Mutating a minibinder against a YkgJ family protein

The target is a YkgJ family cysteine cluster protein from Spirochaetales. Its site combines glycine-containing loops with neighboring strands and helices, presenting aromatic rings, charged side chains and exposed backbone.

Target sequence: MQQKDISPFYADGLHFSCTQCSACCRFDPGFVFLSETDVNCLARALDLTYTDFIEVYCRWIPAGGGYEQLSLKERSNYDCIFWKNGCSVYESRPLQCRTYPFWSSIVLTEESWKAVKAECPGIDRGQWHSKEEIEDQLRKREQNPIVVRRR

Starting sequence of the 91-residue minibinder: SLRKKSIKKVEKFLKKLEKALKKGAKNGGRIIIVDEEGEKILNPRDAYEYAFGFLDELAEYLEEEELYDFENEIEDLFKEQFPYYPRPDQQ

Folding the sequences together gives this model.
């Protein structure tokens, strides 16, 4: 099957603005995976070494192929470790958080986009984002892979 | 052998996991797993860690290649039903 002539679902852009509902930072037990750049930015913001940031704020999550992926810790109630009545590291947010909802899995089809609307009130509202802007976000994730180690 | 028993245990678990994930995807991400301690209602994150924890308890009885294959199967099962995992809704 050839892919070259099919415009992406988001060819005319998409609408999204964060409503600051905090649903993705609170009570959501999902993982926040980190790239090397994310760790460097966060460590610098907190005046820590790379290694110390990982020891204090991170944990390793099992993945396939005998690897682990680096993730932020969470509190016992599953809040992100940096949630304190707002994101306490907002200016240094990990790329995963910065690029949401423009992830390859979410923008893959109209169906995948609409599926997140039930959980995020900013979907199809607010600021317009062009095809080029969306693809720029996707490239940033591809260019900054999650930190891994062997188990 | 302990190895053959362990493989059979993992294969049985993966069948149960697949069914639980399919049902959970249709039930708001509420994944129901029954073990010897009873019924557990897990969100996708806790179910993911539970599945790797189950495999880890049997890892010493498996060949490295078998462990690798089972880890990939767990990931594939979760990706199929929860493709946005780990955080389908960030804001």
């Amino acid at each position: 099957m050839q892919q070259k002539d099919i415009s992406p679902f988001y060819a005319d852009g998409l609408h999204f603005s964060c409503t600051q509902c905090s649903a993705c930072c609170r009570f959501d037990p999902g993982f926040v995976f980190l790239s090397e750049t994310d760790v460097n930015c966060l460590a610098r913001a907190l005046d820590l070494t790379y290694t110390d940031f990982i020891e204090v704020y991170c944990r390793w999550i099992p993945a396939g192929g005998g690897y682990e992926q680096l993730s932020l810790k969470e509190r016992s109630n599953y809040d992100c470790i940096f949630w304190k009545n707002g994101c306490s590291v907002y200016e240094s947010r990990p790329l995963q958080c910065r690029t949401y909802p423009f992830w390859s899995s979410i923008v893959l089809t109209e169906e995948s986009w609409k599926a997140v609307k039930a959980e995020c009130p900013g979907i199809d509202r607010g600021q317009w984002h062009s095809k080029e802007e969306i693809e720029d976000q996707l490239r940033k994730r591809e260019q900054n892979p999650i930190v891994v180690r062997r188990r | 052998s302990l190895r053959k028993k362990s493989i059979k245990k993992v294969e049985k678990f993966l069948k149960k996991l697949e069914k639980a994930l399919k049902k959970g995807a249709k039930n708001g991400g509420r994944i129901i797993i029954v073990d010897e301690e009873g019924e557990k209602i897990l969100n996708p994150r806790d179910a993911y860690e539970y599945a790797f924890g189950f495999l880890d308890e049997l890892a010493e009885y498996l060949e490295e290649e078998e462990l690798y294959d089972f880890e990939n199967e767990i990931e594939d099962l979760f990706k199929e039903q929860f493709p946005y995992y780990p955080r389908p809704d960030q804001q």

All structures and outcomes here come from computation, and no affinity is measured. Each round is compared with the running best, initially the starting design. Mutated residues belong to the binder, and the residues they touch belong to the target.

1. Problem: Binder loop residue Asn43 rests on target Pro29, while Tyr84 lies against target Ser112 and Ala115. What do N43V and Y84M do? Solution: They are predicted to destabilize the complex greatly, so the starting design stays. No reliable binding arrangement emerges. Losing either the amide or the aromatic ring could be responsible.

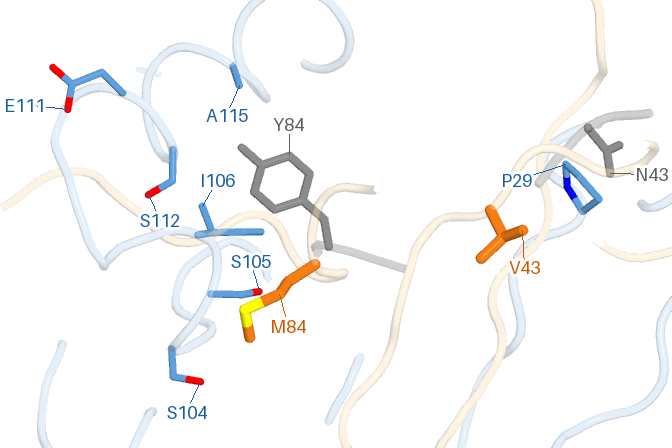
N43V and Y84M with target Pro29, Ser112 and Ala115; in close-ups, old side chains are gray, new ones orange and target residues blue. Throughout, dashed lines are the polar contacts of just the one model drawn; the text follows the consensus of the predictions, so the two can differ.

2. Problem: Arg45, in binder helix 2, lies against target Pro29, Gly30, Phe31 and Tyr78, hydrogen-bonds to the Gly30 backbone and forms a salt bridge with Glu74, despite sitting near positive Arg59. How does R45D fare? Solution: It is expected to hurt badly and is dropped. The binder cannot be placed with confidence. Aspartate probably repels target Glu74 and is too short to reproduce arginine's packing.

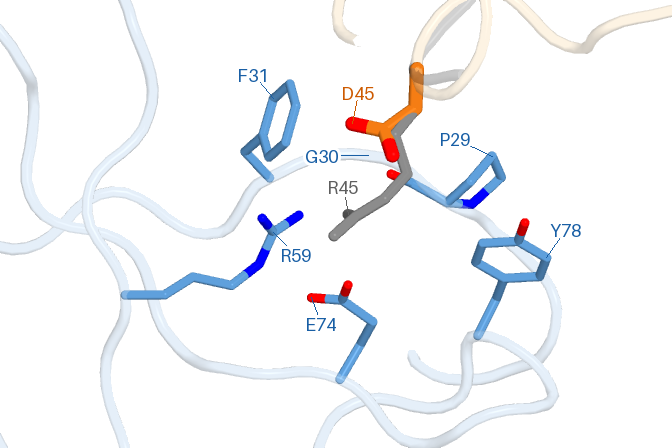
R45D beside target Phe31, Arg59, Glu74 and Tyr78.

3. Problem: Asn72, in binder helix 3, touches target Gly64 and hydrogen-bonds to the Gly65 backbone, while terminal Gln91 has no lasting partner. What follows from N72H and Q91L? Solution: Predicted stability is essentially unchanged, and neither is kept. His72 still touches target Gly64 but loses the hydrogen bond, and Leu91 stays free. New contacts may compensate: binder Glu71 bonds to the Gly65 backbone, and binder Tyr85 meets target Asp28.

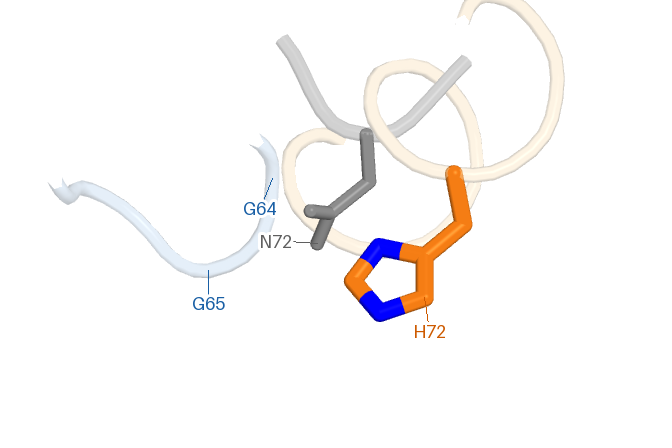
N72H beside target Gly64 and Gly65.

4. Problem: In the binder's tail loop, Pro83 grazes target Ser105 and Gln90 makes no persistent contact. What happens with P83A and Q90R? Solution: The pair is expected to hurt and is set aside. The binder's placement becomes uncertain, which such sparse contacts do not explain. Proline's rigidity may help shape the tail.

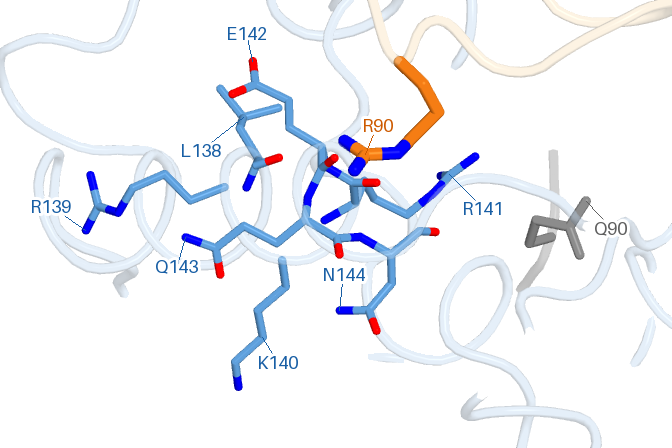
Q90R with target Arg139, Arg141 and Glu142.

5. Problem: Tyr48, in binder helix 2, nestles against target Phe31, Ile61 and Pro62 and hydrogen-bonds to the Pro62 backbone. Binder Asn72 meets target Gly64 and Gly65. What do Y48E and N72L bring? Solution: Strong destabilization is predicted, and both are discarded. No dependable complex is modelled. Glutamate plausibly suits this nonpolar patch poorly, although leucine also removes a hydrogen-bonding side chain.

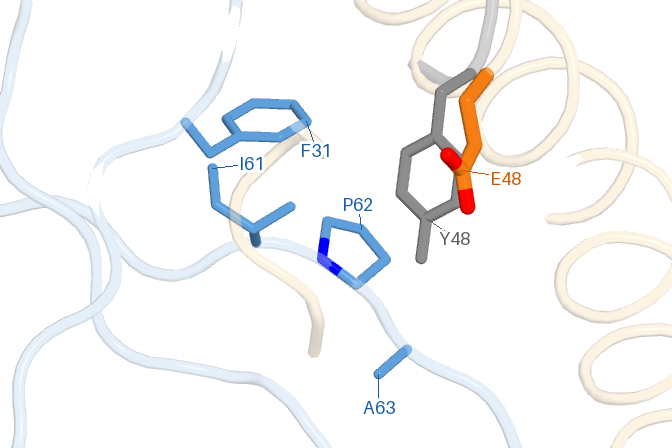
Y48E beside target Phe31, Ile61 and Pro62.

6. Problem: Phe52, in binder helix 2, covers target Pro62 and Ala63, while binder Gln91 lacks a steady partner. How do F52N and Q91R compare? Solution: They are expected to hurt severely, leaving the running best unchanged. The binding geometry is unresolved. A small polar amide probably cannot replace the ring's nonpolar surface, but that mutation is not tested alone.

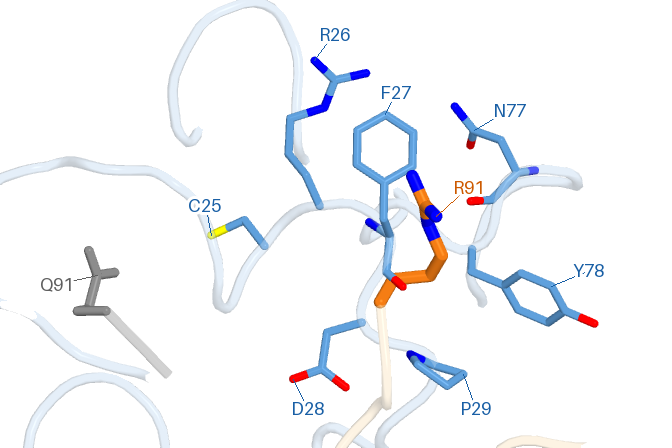
Q91R with target Arg26, Asp28 and Tyr78.

7. Problem: Binder Asn72 bonds to the target Gly65 backbone, and tail residue Arg87 brushes target Gln96 and Trp103. What is the effect of N72Q with R87K? Solution: The pair is predicted to destabilize the complex and is dropped. No convincing placement results. Both mutations preserve chemical character, so altered reach or hydrogen-bond geometry may matter.

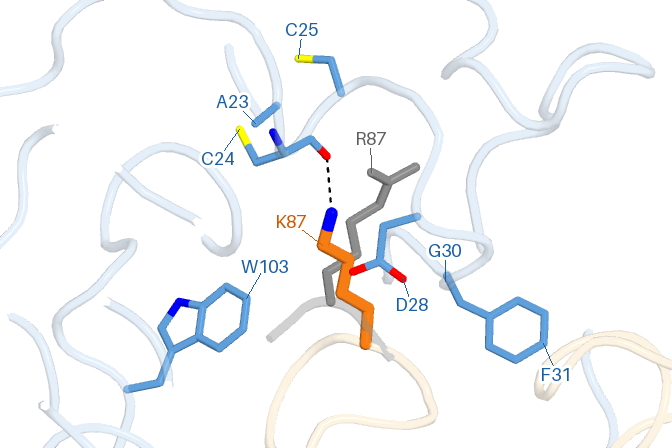
R87K with target Asp28, Phe31 and Trp103.

8. Problem: Binder Arg45 pairs with target Glu74 beside Phe31 and Tyr78, while binder Phe52 covers target Pro62 and Ala63. What comes of R45K and F52I? Solution: A large loss of stability is predicted, so neither stays. The new contacts cannot be trusted. Keeping charge and hydrophobicity appears insufficient, perhaps because the flat guanidinium group, the flat ring or both are needed.

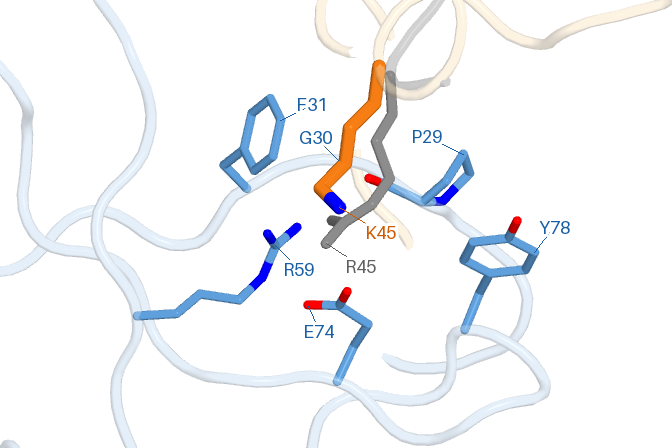
R45K beside target Gly30, Phe31, Glu74 and Tyr78.

9. Problem: Tyr68, in binder helix 3, lies on target Gly65, and tail residue Pro88 has no steady contact. What do Y68W and P88F do? Solution: They are predicted to stabilize the complex, and both enter the running best. Trp68 spans target Gly65 and Gly66, while Phe88 finds no lasting partner. Binder Pro83 gains a backbone hydrogen bond to target Ser105, and binder Tyr85 meets Asp28. Binder Arg45 loses its Gly30 bond, and Tyr84 leaves target Ser112. The broader indole may suit exposed glycine backbone, though its effect is not isolated.

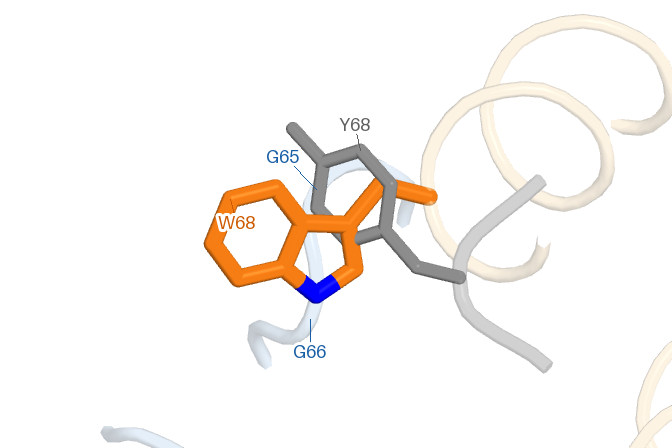
Y68W beside target Gly65 and Gly66.

10. Problem: Binder Arg45 retains target Phe31, Glu74 and Tyr78. Glu71, in binder helix 3, touches target Gly64, bonds to the Gly65 and Gly66 backbone and pairs with Arg151. How do R45T and E71N fare? Solution: They are expected to hurt greatly and are discarded. No trustworthy arrangement remains, possibly because shorter, neutral side chains give up the salt bridges.

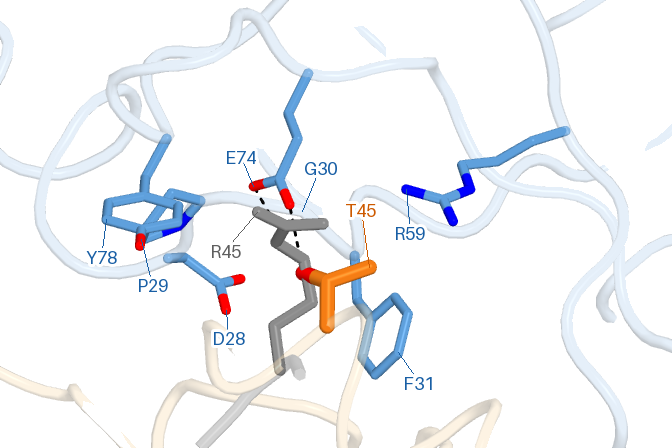
R45T with target Phe31, Glu74 and Tyr78.

11. Problem: Binder Phe52 covers target Pro62 and Ala63. Tail residue Tyr85 lies along target Asp28, Pro29 and Gly30, hydrogen-bonding to Asp28 and the Gly30 backbone. What follows from F52Y and Y85L? Solution: The complex is predicted to be much less stable, and neither is kept. Its geometry is uncertain. Leucine cannot supply tyrosine's side-chain hydrogen bonds, and an added hydroxyl at position 52 might also fit poorly.

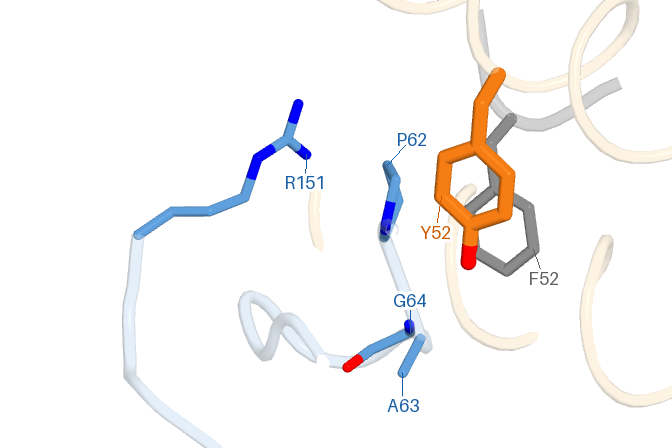
F52Y with target Pro62, Ala63 and Arg151.

12. Problem: Binder Arg45 and Glu71 form salt bridges with target Glu74 and Arg151, respectively. What happens with R45K and E71A? Solution: They are predicted to destabilize the complex sharply, so the running best stands. The binder has no reliable placement. Alanine cannot make glutamate's polar contacts, and lysine may be an imperfect substitute for arginine, as in round 8.

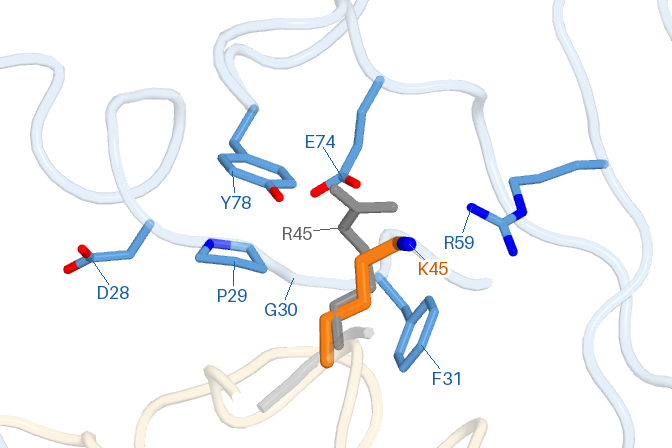
R45K with target Asp28, Phe31 and Glu74.

13. Problem: Binder Tyr48 touches target Phe31 and Ile61 and bonds to the Pro62 backbone, while binder Glu71 engages the target's Gly64 to Gly66 loop and Arg151. What do Y48M and E71Y bring? Solution: This pair is expected to hurt badly and is dropped. No clear binding mode emerges. Methionine lacks the hydroxyl and tyrosine lacks the charge, so either could be at fault.

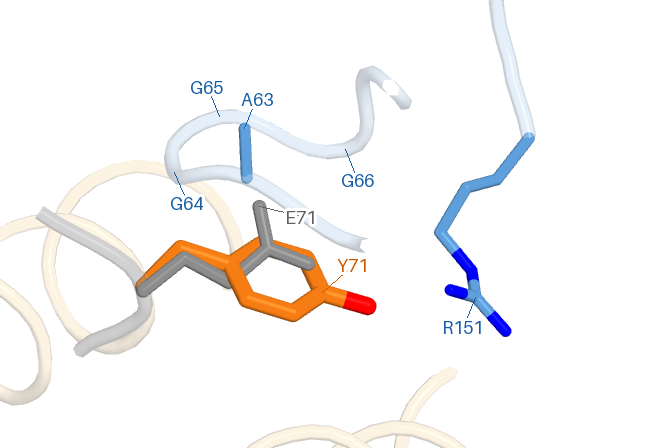
E71Y with target Gly65, Gly66 and Arg151.

14. Problem: Glu49, in binder helix 2, touches target Phe31 and pairs with Arg59. Binder Gln91 now skims target Ser104, Arg141 and Glu142. How do E49R and Q91I compare? Solution: Severe destabilization is predicted, and both are set aside. The interface cannot be modelled confidently. Repulsion between the new arginine and target Arg59 is a plausible cause, though Q91I may contribute.

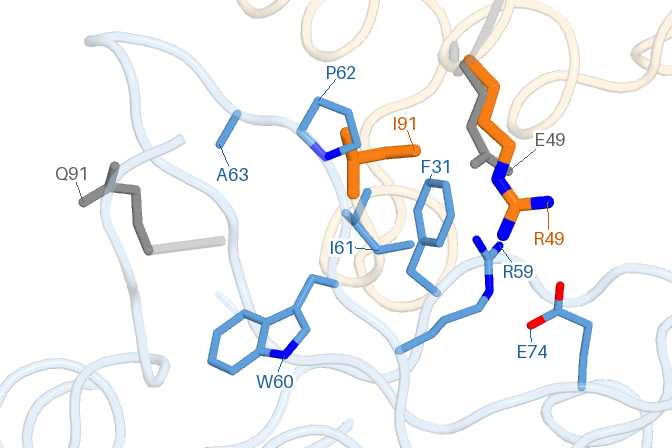
E49R and Q91I, with target Phe31, Arg59 and Glu74.

15. Problem: Binder Arg87 now leans on target Phe31. What does R87M do alone? Solution: It is expected to make little difference, so arginine stays. Met87 touches target Phe31 and Phe33. This suggests that positive charge is dispensable here, and that an added contact need not improve a design.

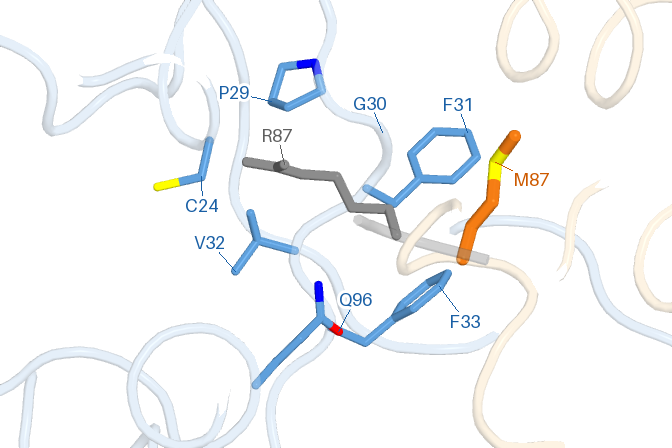
R87M beside target Phe31 and Phe33.

16. Problem: Glu75, in binder helix 3, hydrogen-bonds to the target Gly64 backbone, and binder Arg87 rests on target Phe31. What comes of E75V and R87F? Solution: They are expected to help, and both join the running best. Val75 lightly touches target Ala63 and Gly64, while Phe87 keeps the Phe31 contact. Binder Arg45 regains its Gly30 bond and Tyr84 returns to target Ser112, but binder Phe52 loses Ala63. Ring-to-ring packing may be favorable, although the credit cannot be divided.

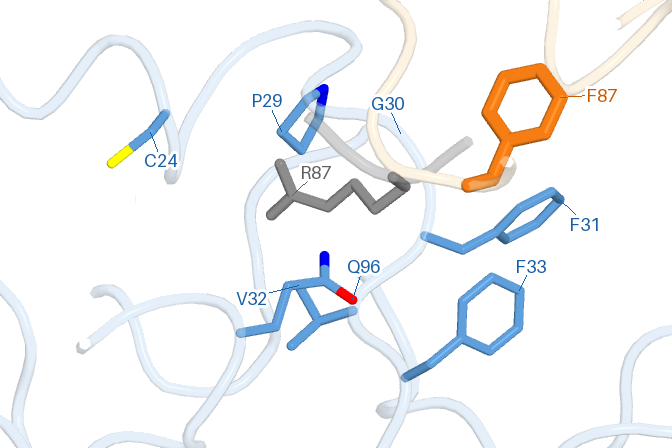
R87F beside target Gly30, Phe31 and Phe33.

17. Problem: Binder Phe88 has no consistent target contact. What is the effect of F88P, which restores the starting residue? Solution: It is predicted to stabilize the complex and is carried forward. Pro88 now settles against target Phe31, Phe33, Ile61, Ala63 and Gln69. Binder Asn43 and Arg45 gain polar contacts with target Asp28, while binder Glu49 leaves Phe31 and binder Asp89 leaves Trp103 and Arg141. The compact, rigid ring probably helps seat the tail. Proline lacks these contacts in the starting design, so its fit seems to depend on the intervening mutations.

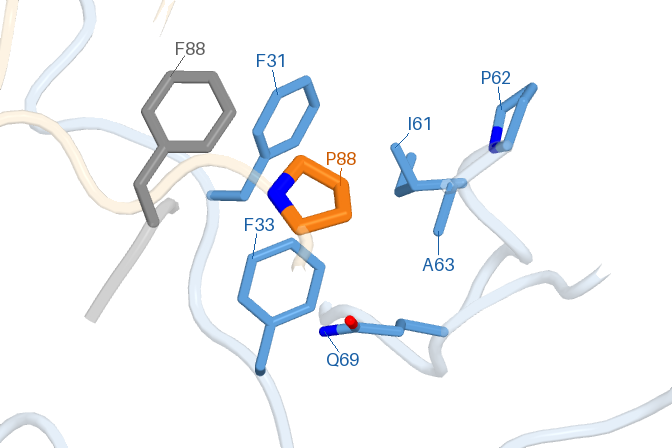
F88P with target Phe31, Phe33, Ile61, Ala63 and Gln69.

18. Problem: Binder Glu49 pairs with target Arg59 near negative Glu74, and the binder Pro83 backbone bonds to target Ser105. How do E49N and P83I fare? Solution: They are expected to hurt and are not kept. Asn49 only grazes target Phe31 and Arg59, and Ile83 meets Ser112 instead of Ser105. Binder Asn43 and Arg45 lose their polar contacts with target Asp28. The missing Arg59 salt bridge, a shifted tail or both may explain the result.

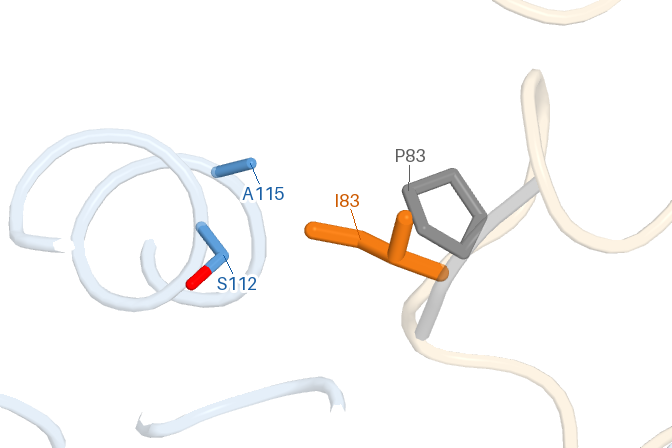
P83I beside target Ser112 and Ala115.

The overall best is the round 17 design, carrying Y68W, E75V and R87F. Its interface is modelled confidently, and the complex is predicted to be far more stable than the starting one.

Final sequence: SLRKKSIKKVEKFLKKLEKALKKGAKNGGRIIIVDEEGEKILNPRDAYEYAFGFLDELAEYLEEEELWDFENEIVDLFKEQFPYYPFPDQQ

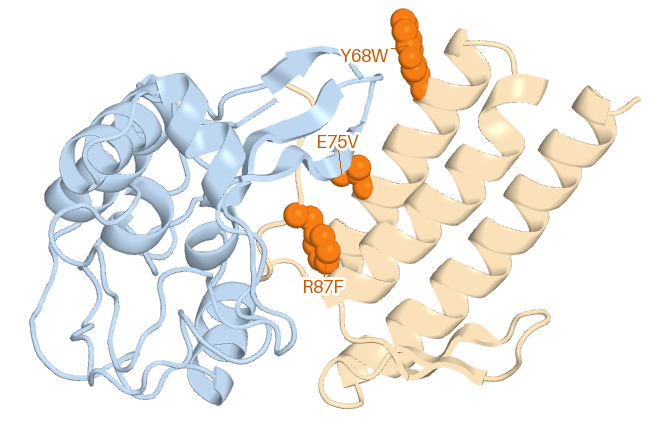
The final complex, with the target pale blue, the binder pale orange and side chains that differ from the start as orange spheres.

Along binder helix 2, the predictions favor matched charges alongside aromatic packing. Arg45 reaches target Asp28 and Glu74, Asp46 bonds to target Tyr78, and acidic residues at 49 and 56 meet target Arg59 and Arg151. Binder Tyr48 and Phe52 cover the target's nonpolar patch around Phe31, Ile61 and Pro62.

Along helix 3, they favor a broad ring at 68, an acid at 71 and a hydrogen-bonding amide at 72 against the target's glycine loop, with valine at 75 beside target Ala63. In the tail, they favor prolines at 83 and 88 and aromatic rings at 84, 85 and 87, with Tyr85 bonding to target Asp28 and target Phe31 serving as a shared packing surface.

The predictions argue against reversing the charges at binder positions 45 and 49, neutralizing 71 or replacing the rings at 48, 52 and 85. Most of that evidence comes from paired mutations, so it is firmest for position 45. Even chemically similar substitutions deserve caution at these positions.